# Designing a minibinder against a Caenorhabditis BolA-like protein

The target is a BolA-like protein from Caenorhabditis.

Target sequence: MSSPADRVKTLLEEAIKPEKLNVIDESGGCEGFKFRILIIAEAFAGKRTLQNHRIVQEALAPIMKETHALTICAYAPEKWNQMTTEDREVAGCLDLAEGI

Starting binder sequence: KKKEKKKKKAAKSSDKEDILEYLYEKFLKLMNIFKKLKSSGSGSSKLIEIIYIRIKELGDQLYELDPDFYFYYYLKFILQ

Structure prediction before any mutation:
């Protein structure tokens, strides 16, 4: 009995082994899944934004057919720790940090 | 700037990836602005339409360069 968000968390934990992970399920109706994800992992170190987001989408391949919206905040721990509150807000990731 | 030029398919592939990264970062910035304007109710209908068109153009460019990545996915959902 995994919620959709629990399935997302499991897929990301197994594939990426993040140090911090927050998944917000914004699915409100029958239109498919809408997720916002903050994921902090060493796997993202030294990589560019598109590369990091590809890693996340590949990990979520089993549920992508059912996913209508996916907002990704993917950072290495060092990069995330260096980001100020303003940096995180500009990236659209500040409210996701409240769940970690 | 160190240039180790491989004037082969690898060089073209690297340039394509640089273009993809640039376009994707622009795409994400506009998506964030669009979401804030829609949720806050503060954007005019004309501004929102202009940003939507630019997001769509970027999404089309990204799709042409890398059709395996789901760029259109964000666009479809944001703009409903």
């Amino acid at each position: 009995m995994s919620s959709p968000a629990d399935r997302v968390k499991t897929l990301l934990e197994e594939a990426i082994k993040p140090e911090k992970l927050n998944v917000i399920d914004e699915s409100g109706g029958c239109e498919g899944f809408k997720f916002r994800i903050l994921i902090i992992a060493e796997a993202f170190a030294g990589k560019r934004t598109l590369q990091n987001h590809r890693i996340v989408q590949e990990a979520l391949a089993p549920i992508m057919k059912e996913t209508h919206a996916l907002t990704i905040c993917a950072y290495a721990p060092e990069k995330w720790n260096q980001m100020t509150t303003e940096d995180r807000e500009v990236a659209g990731c500040l409210d996701l940090a409240e769940g970690i | 700037k160190k240039k180790e030029k491989k004037k082969k398919k690898a060089a073209k592939s690297s340039d394509k990836e640089d273009i993809l990264e640039y376009l994707y970062e622009k795409f994400l910035k506009l998506m964030n602005i669009f979401k804030k304007l829609k949720s806050s109710g503060s954007g005019s209908s004309k501004l929102i339409e202009i940003i939507y068109i630019r997001i769509k153009e970027l999404g089309d460019q990204l799709y042409e360069l890398d059709p395996d990545f789901y760029f259109y996915y964000y666009l479809k959902f944001i703009l409903q």

All structures and binding changes described here are computed predictions, not experimental observations.

## Round 1: K to F at position 35, F to A at position 69

The binder's K35 hydrogen-bonds to target T71, while its loop residue F69 rests against target L50, H53, R54 and Q57. What happens when both are swapped?

Result: The pair is predicted to weaken binding, so the starting design remains the incumbent. F35 finds no stable partner, A69 only grazes target R54, and the binder shifts, losing contacts made by its E21 and Y70. Either swap could be responsible.

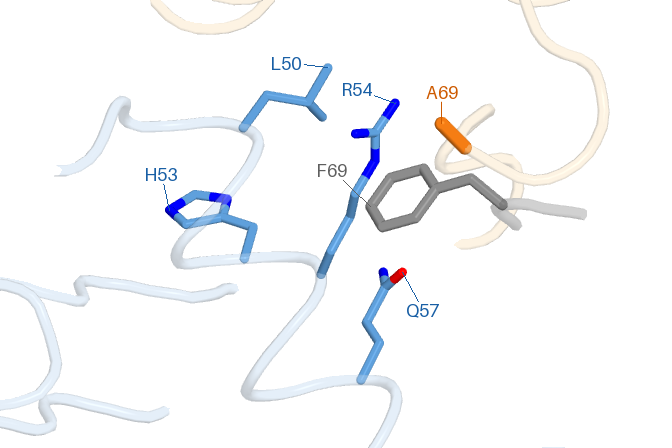
F to A at position 69 beside target L50, H53, R54 and Q57, with the old side chain gray, the new one orange and target residues blue. These views use one predicted model apiece and draw its polar contacts as dashes; some don't hold up in repeat predictions, and the text doesn't count them.

## Round 2: Y to F at position 24

Y24, in the binder's first helix, lies against target T49, L50 and H53 and hydrogen-bonds to H53. What does removing its hydroxyl do?

Result: Predicted binding is improved, and this design becomes the incumbent. F24 keeps the same neighbors, and binder Y74 now hydrogen-bonds to target H53. Binder Y73 also gains a backbone hydrogen bond with target L70. The ring seems sufficient at position 24, and losing the hydroxyl may free the histidine for another partner.

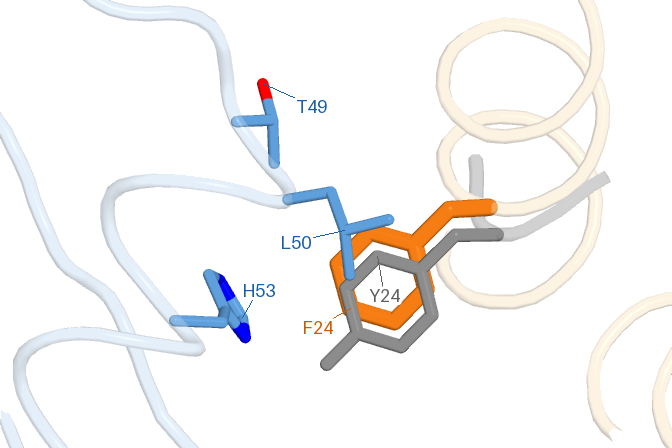
Y to F at position 24, with target T49, L50 and H53.

## Round 3: N to Q at position 32

In the incumbent, first-helix N32 hydrogen-bonds to the backbone of target E89 and V90. Does a longer amide change anything?

Result: Predicted binding is essentially unchanged, and the swap is not kept. Q32 leans against target A91 and G92 instead, while binder K36 loses its hold on target E89. The new packing may offset the lost polar contacts.

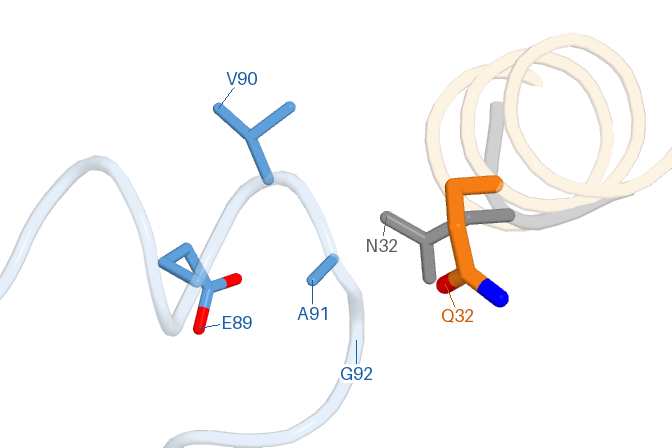
N to Q at position 32, with target E89, V90, A91 and G92.

## Round 4: L to A at position 20, K to N at position 76

The binder's L20 touches target L50. Its K76, in the third helix, lies along target H68 and A69 and hydrogen-bonds to H68. How do shorter side chains fare?

Result: The incumbent stays, with predicted binding about the same. A20 hardly reaches target L50, while N76 keeps both neighbors and bonds to the H68 backbone. Neither long side chain appears essential.

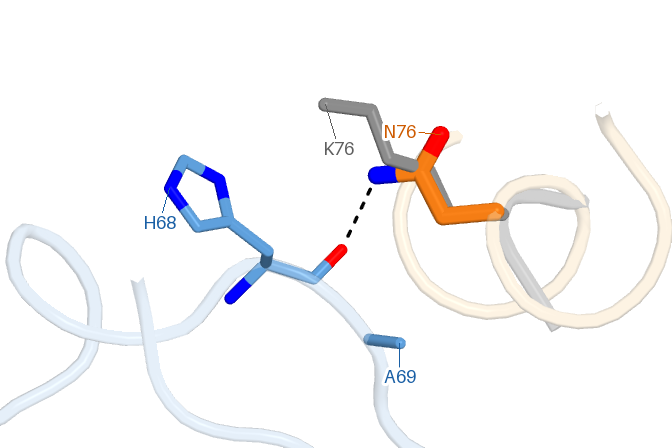
K to N at position 76, with target H68 and A69.

## Round 5: F to Y at position 77

The binder's third-helix F77 spreads across target K34, F35, R36, A69, L70 and T71. What does an added hydroxyl do?

Result: The swap is computed to be neutral and is set aside. Y77 retains most of that packing and hydrogen-bonds to target E26. The new bond may only repay the cost of taking these polar groups away from water.

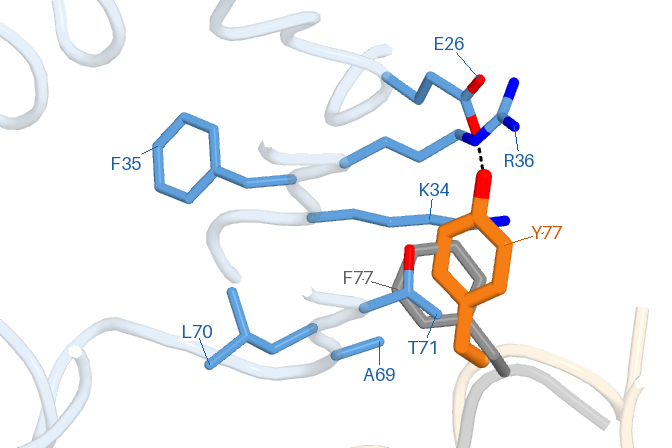
F to Y at position 77, with target E26, K34, F35, R36, A69, L70 and T71.

## Round 6: K to S at position 76

Binder K76 again starts against target H68 and A69, with a hydrogen bond to H68. How does a small serine compare?

Result: No real change in binding is predicted, so K76 stays. S76 touches both residues and bonds to the H68 backbone. As in round 4, the position seems to need neither length nor positive charge.

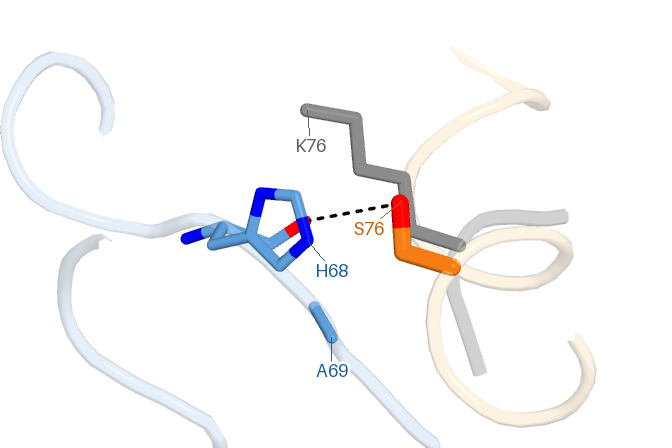
K to S at position 76, with target H68 and A69.

## Round 7: F to V at position 69, F to S at position 77

Binder F69 covers target L50, H53, R54 and Q57, and binder F77 covers target K34 to R36 and A69 to T71. What follows when both rings go?

Result: Predicted binding is roughly unchanged, and the incumbent stands. V69 has no lasting contact and S77 only brushes target A69 to T71, though binder K35 gains a hydrogen bond to T71. The contacts do not explain why so much packing can go, and the swaps may have opposing effects.

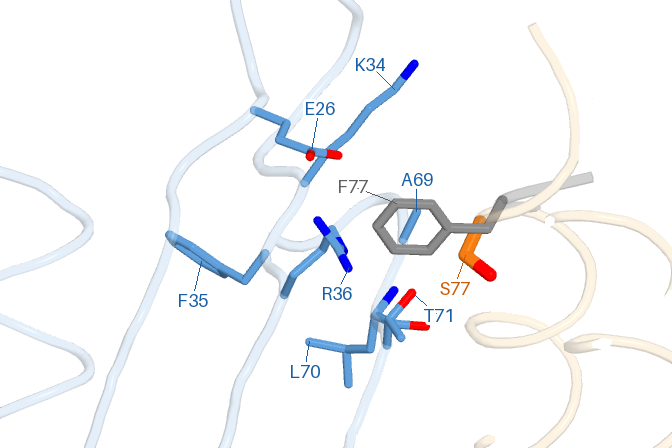
F to S at position 77, with target E26, K34, F35, R36, A69, L70 and T71.

## Round 8: D to F at position 66

The binder's loop residue D66 forms a salt bridge with target R54. What is the effect of an aromatic ring here?

Result: The variant is predicted to bind more weakly and is dropped. F66 settles against target L50 and R54, but the salt bridge is gone, as is the one from binder E17 to R54. The arginine probably favors acidic partners over nonpolar cover.

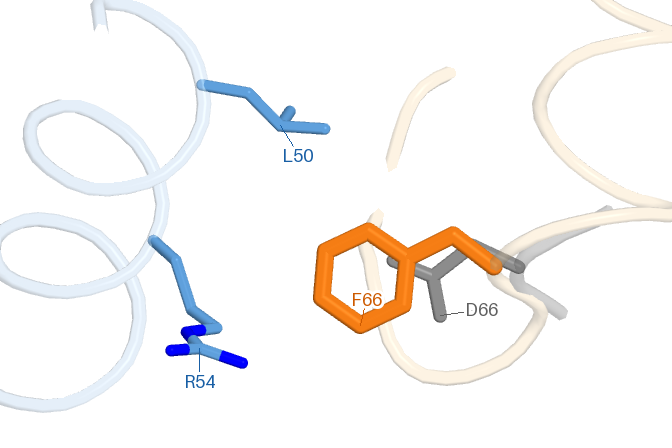
D to F at position 66, with target L50 and R54.

## Round 9: Y to E at position 73, Y to V at position 74

Binder Y73 contacts target M64, T67 and H68, hydrogen-bonds to the M64 backbone and pairs its own backbone with target L70. Its third-helix neighbor Y74 touches and hydrogen-bonds to target H53. How does the double swap fare?

Result: It is computed to be strongly unfavorable and is rejected. The binder can no longer be placed reliably, so its new contacts are unknown. A charge near target M64 or the lost bond to H53 could each be costly.

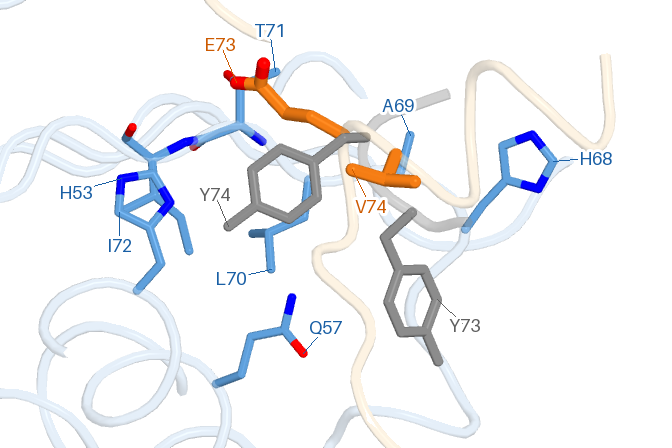
Y to E at position 73 and Y to V at position 74, laid onto the earlier design's pose, with target H53, Q57, H68, A69, L70, T71 and I72.

## Round 10: F to T at position 24, F to P at position 69

Binder F24 sits against target T49, L50 and H53, and binder F69 against target L50, H53, R54 and Q57. What do threonine and proline do in their places?

Result: Predicted binding is greatly reduced, and the incumbent holds. No dependable binding arrangement emerges. Removing both rings probably uncovers target L50 and H53, and proline may also distort the loop, but these effects cannot be separated.

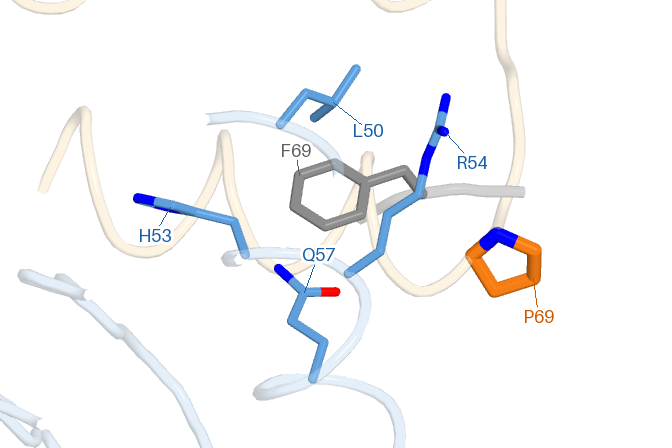
F to P at position 69, laid onto the earlier design's pose, with target L50, H53, R54 and Q57.

## Round 11: N to F at position 32

Binder N32 bonds to the backbone of target E89 and V90. How does a nonpolar ring compare?

Result: This swap is predicted to weaken binding sharply and is discarded. F32 touches target V90 without hydrogen bonding, and binder K36 lets go of target E89. Glutamine lost those same bonds with no net cost, so the likelier problem is a rigid, bulky ring beside polar backbone.

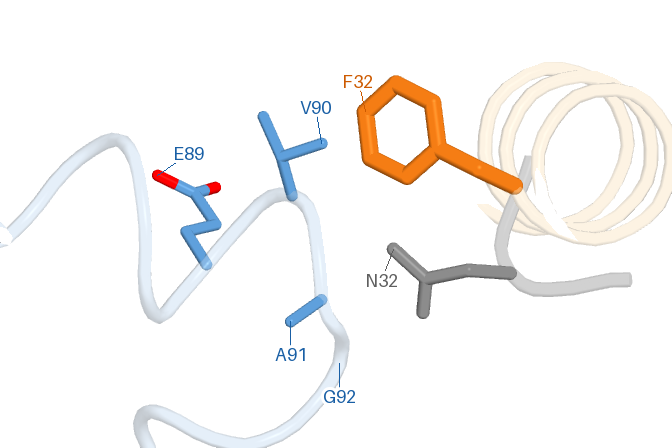
N to F at position 32, with target E89, V90, A91 and G92.

## Round 12: E to N at position 21, Y to V at position 73

The binder's first-helix E21 contacts target R48 and T49, hydrogen-bonding to T49 and to the backbone of T49 and L50. Binder Y73 lies against target M64, T67 and H68 and pairs its backbone with L70. What happens when both shrink?

Result: The design is predicted to bind more tightly and becomes the incumbent. N21 keeps the backbone bonds and touches target R48 and L50. V73 nestles against target H68, A69 and L70, preserving the backbone pairing. Compact side chains may fit more closely, though neither swap can claim the gain alone.

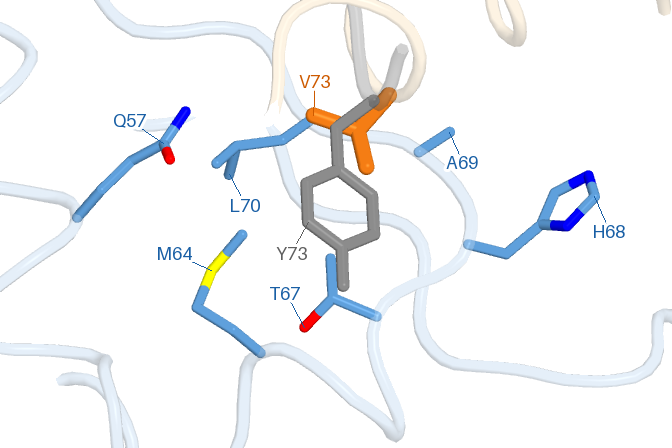
Y to V at position 73, with target Q57, M64, T67, H68, A69 and L70.

## Round 13: K to R at position 36, V to S at position 73

The binder's first-helix K36 holds target E89 through a salt bridge and a backbone hydrogen bond. Binder V73 rests against target H68, A69 and L70. What do arginine and serine change?

Result: The pair is computed to be unfavorable, and neither swap is kept. R36 bonds to the backbone of target V90 instead, while S73 retains only the backbone pairing with target L70. Lost packing at position 73 is a plausible cause, but the arginine may contribute.

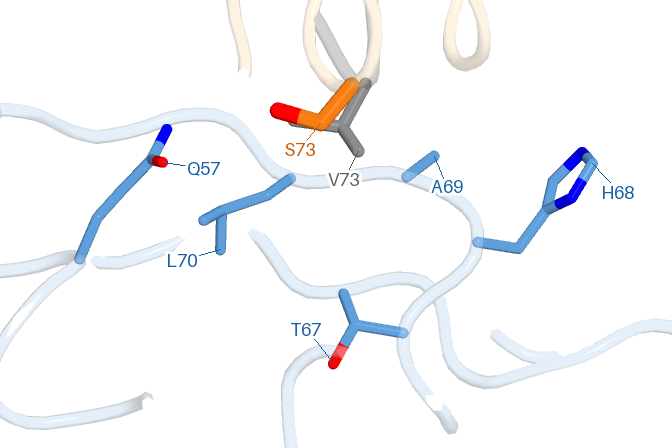
V to S at position 73, with target Q57, T67, H68, A69 and L70.

## Round 14: D to G at position 18

The binder's first-helix D18 makes a salt bridge with target R48. What does removing the side chain do?

Result: Predicted binding stays about level, and D18 is retained. G18 scarcely contacts the arginine. This bridge probably adds little, as is common for charge pairs exposed to water.

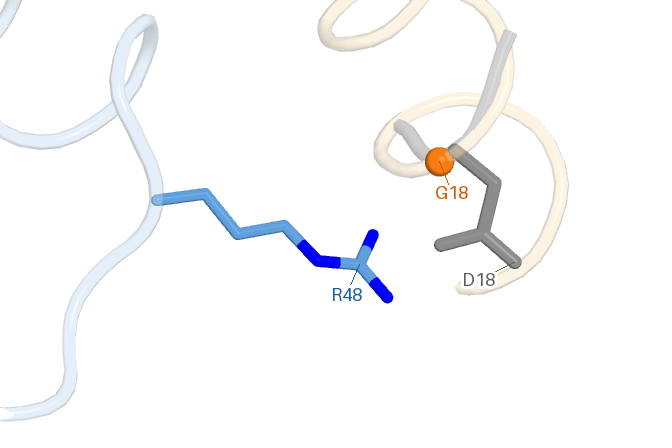
D to G at position 18, with target R48.

## Round 15: N to R at position 32

In the present incumbent, N32 hydrogen-bonds to the backbone of target V90 and A91. How does a long, charged side chain fare?

Result: The swap is computed to make little difference and is not adopted. R32 keeps the bond to target V90 and leans on A91, while binder K36 loses its salt bridge with target E89. Like glutamine, arginine is flexible and polar, which may explain why it is tolerated where phenylalanine is not.

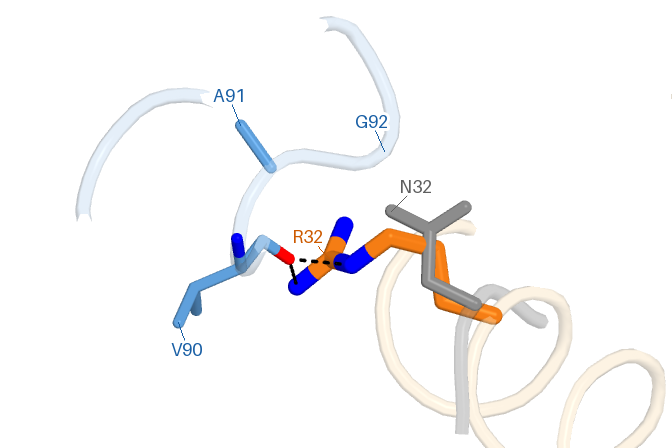
N to R at position 32, with target V90, A91 and G92.

## Round 16: F to T at position 77

Binder F77 still spans target K34 to R36 and A69 to T71. What does a small, branched side chain do here?

Result: Threonine is predicted to strengthen binding, giving a new incumbent. T77 touches just A69 and L70 on the target, but binder V73 now reaches target M64, and binder Y74 gains a hydrogen bond to target Q57 and contact with I72. Less bulk may let the third helix seat better. Serine brought no gain in round 7, though it came with another swap.

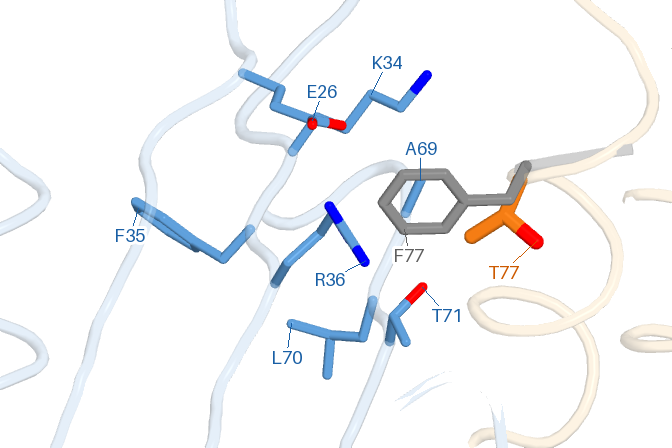
F to T at position 77, with target E26, K34, F35, R36, A69, L70 and T71.

## Round 17: Y to F at position 74

Binder Y74 lies against target H53 and I72 and hydrogen-bonds to H53 and Q57. What does removing this hydroxyl do?

Result: The variant is predicted to bind far more weakly, so Y74 stays. F74 keeps the packing but loses the hydrogen bonds. The hydroxyl apparently satisfies polar groups within the interface, a job that position 24 does not need to do.

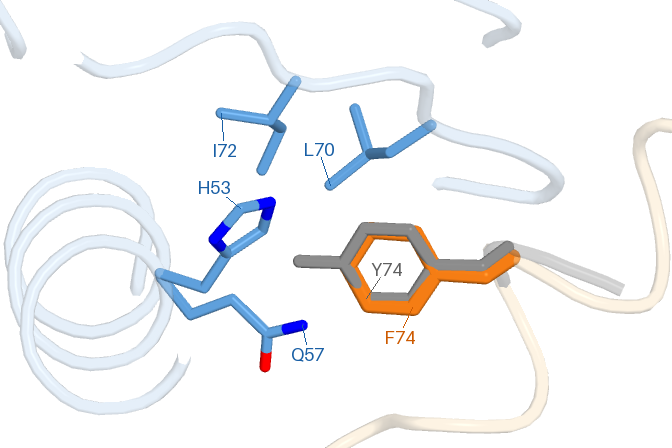
Y to F at position 74, with target H53, Q57, L70 and I72.

## The final design

The best design is the incumbent from round 16. It carries E to N at position 21, Y to F at position 24, Y to V at position 73 and F to T at position 77. It is predicted to bind far more tightly than the starting design, and its interface is modelled with confidence.

Final binder sequence: KKKEKKKKKAAKSSDKEDILNYLFEKFLKLMNIFKKLKSSGSGSSKLIEIIYIRIKELGDQLYELDPDFYFYVYLKTILQ

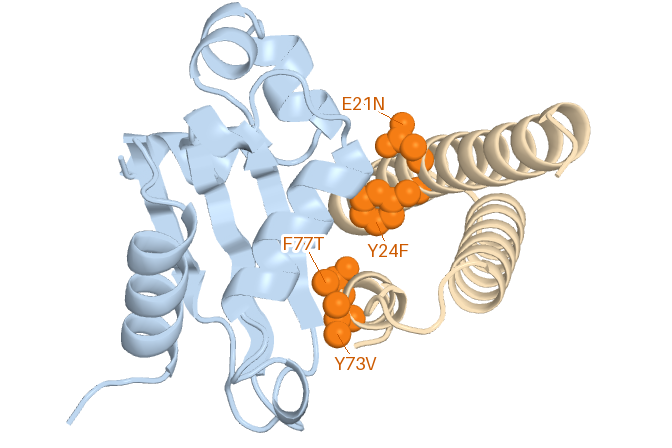
The whole final complex, with the target pale blue, the binder pale orange and side chains that differ from the start as orange spheres.

## What this target wants from a binder

The predictions favor nonpolar cover over target T49, L50 and H53, with phenylalanine preferred to tyrosine at binder position 24. Binder F69 adds to that cover, though its own contribution is unresolved. Position 74 needs the opposite choice: a tyrosine whose hydroxyl reaches target H53 and Q57.

Along target H68 to L70, the predictions favor compact, branched side chains: threonine at binder position 77 and, less certainly, valine at 73, whose backbone pairs with target L70. They also favor an acid at binder position 66 facing target R54, and a polar side chain at 32. Asparagine at 21 suits the backbone of target T49 and L50, although it was tested only in a pair. Binder positions 18, 20 and 76 appear forgiving.

The changes to avoid are phenylalanine at binder position 32, 66 or 74, and replacing the rings at 24 and 69 together. Glutamate and serine at 73 are also suspect, each having appeared only in a pair predicted to weaken binding.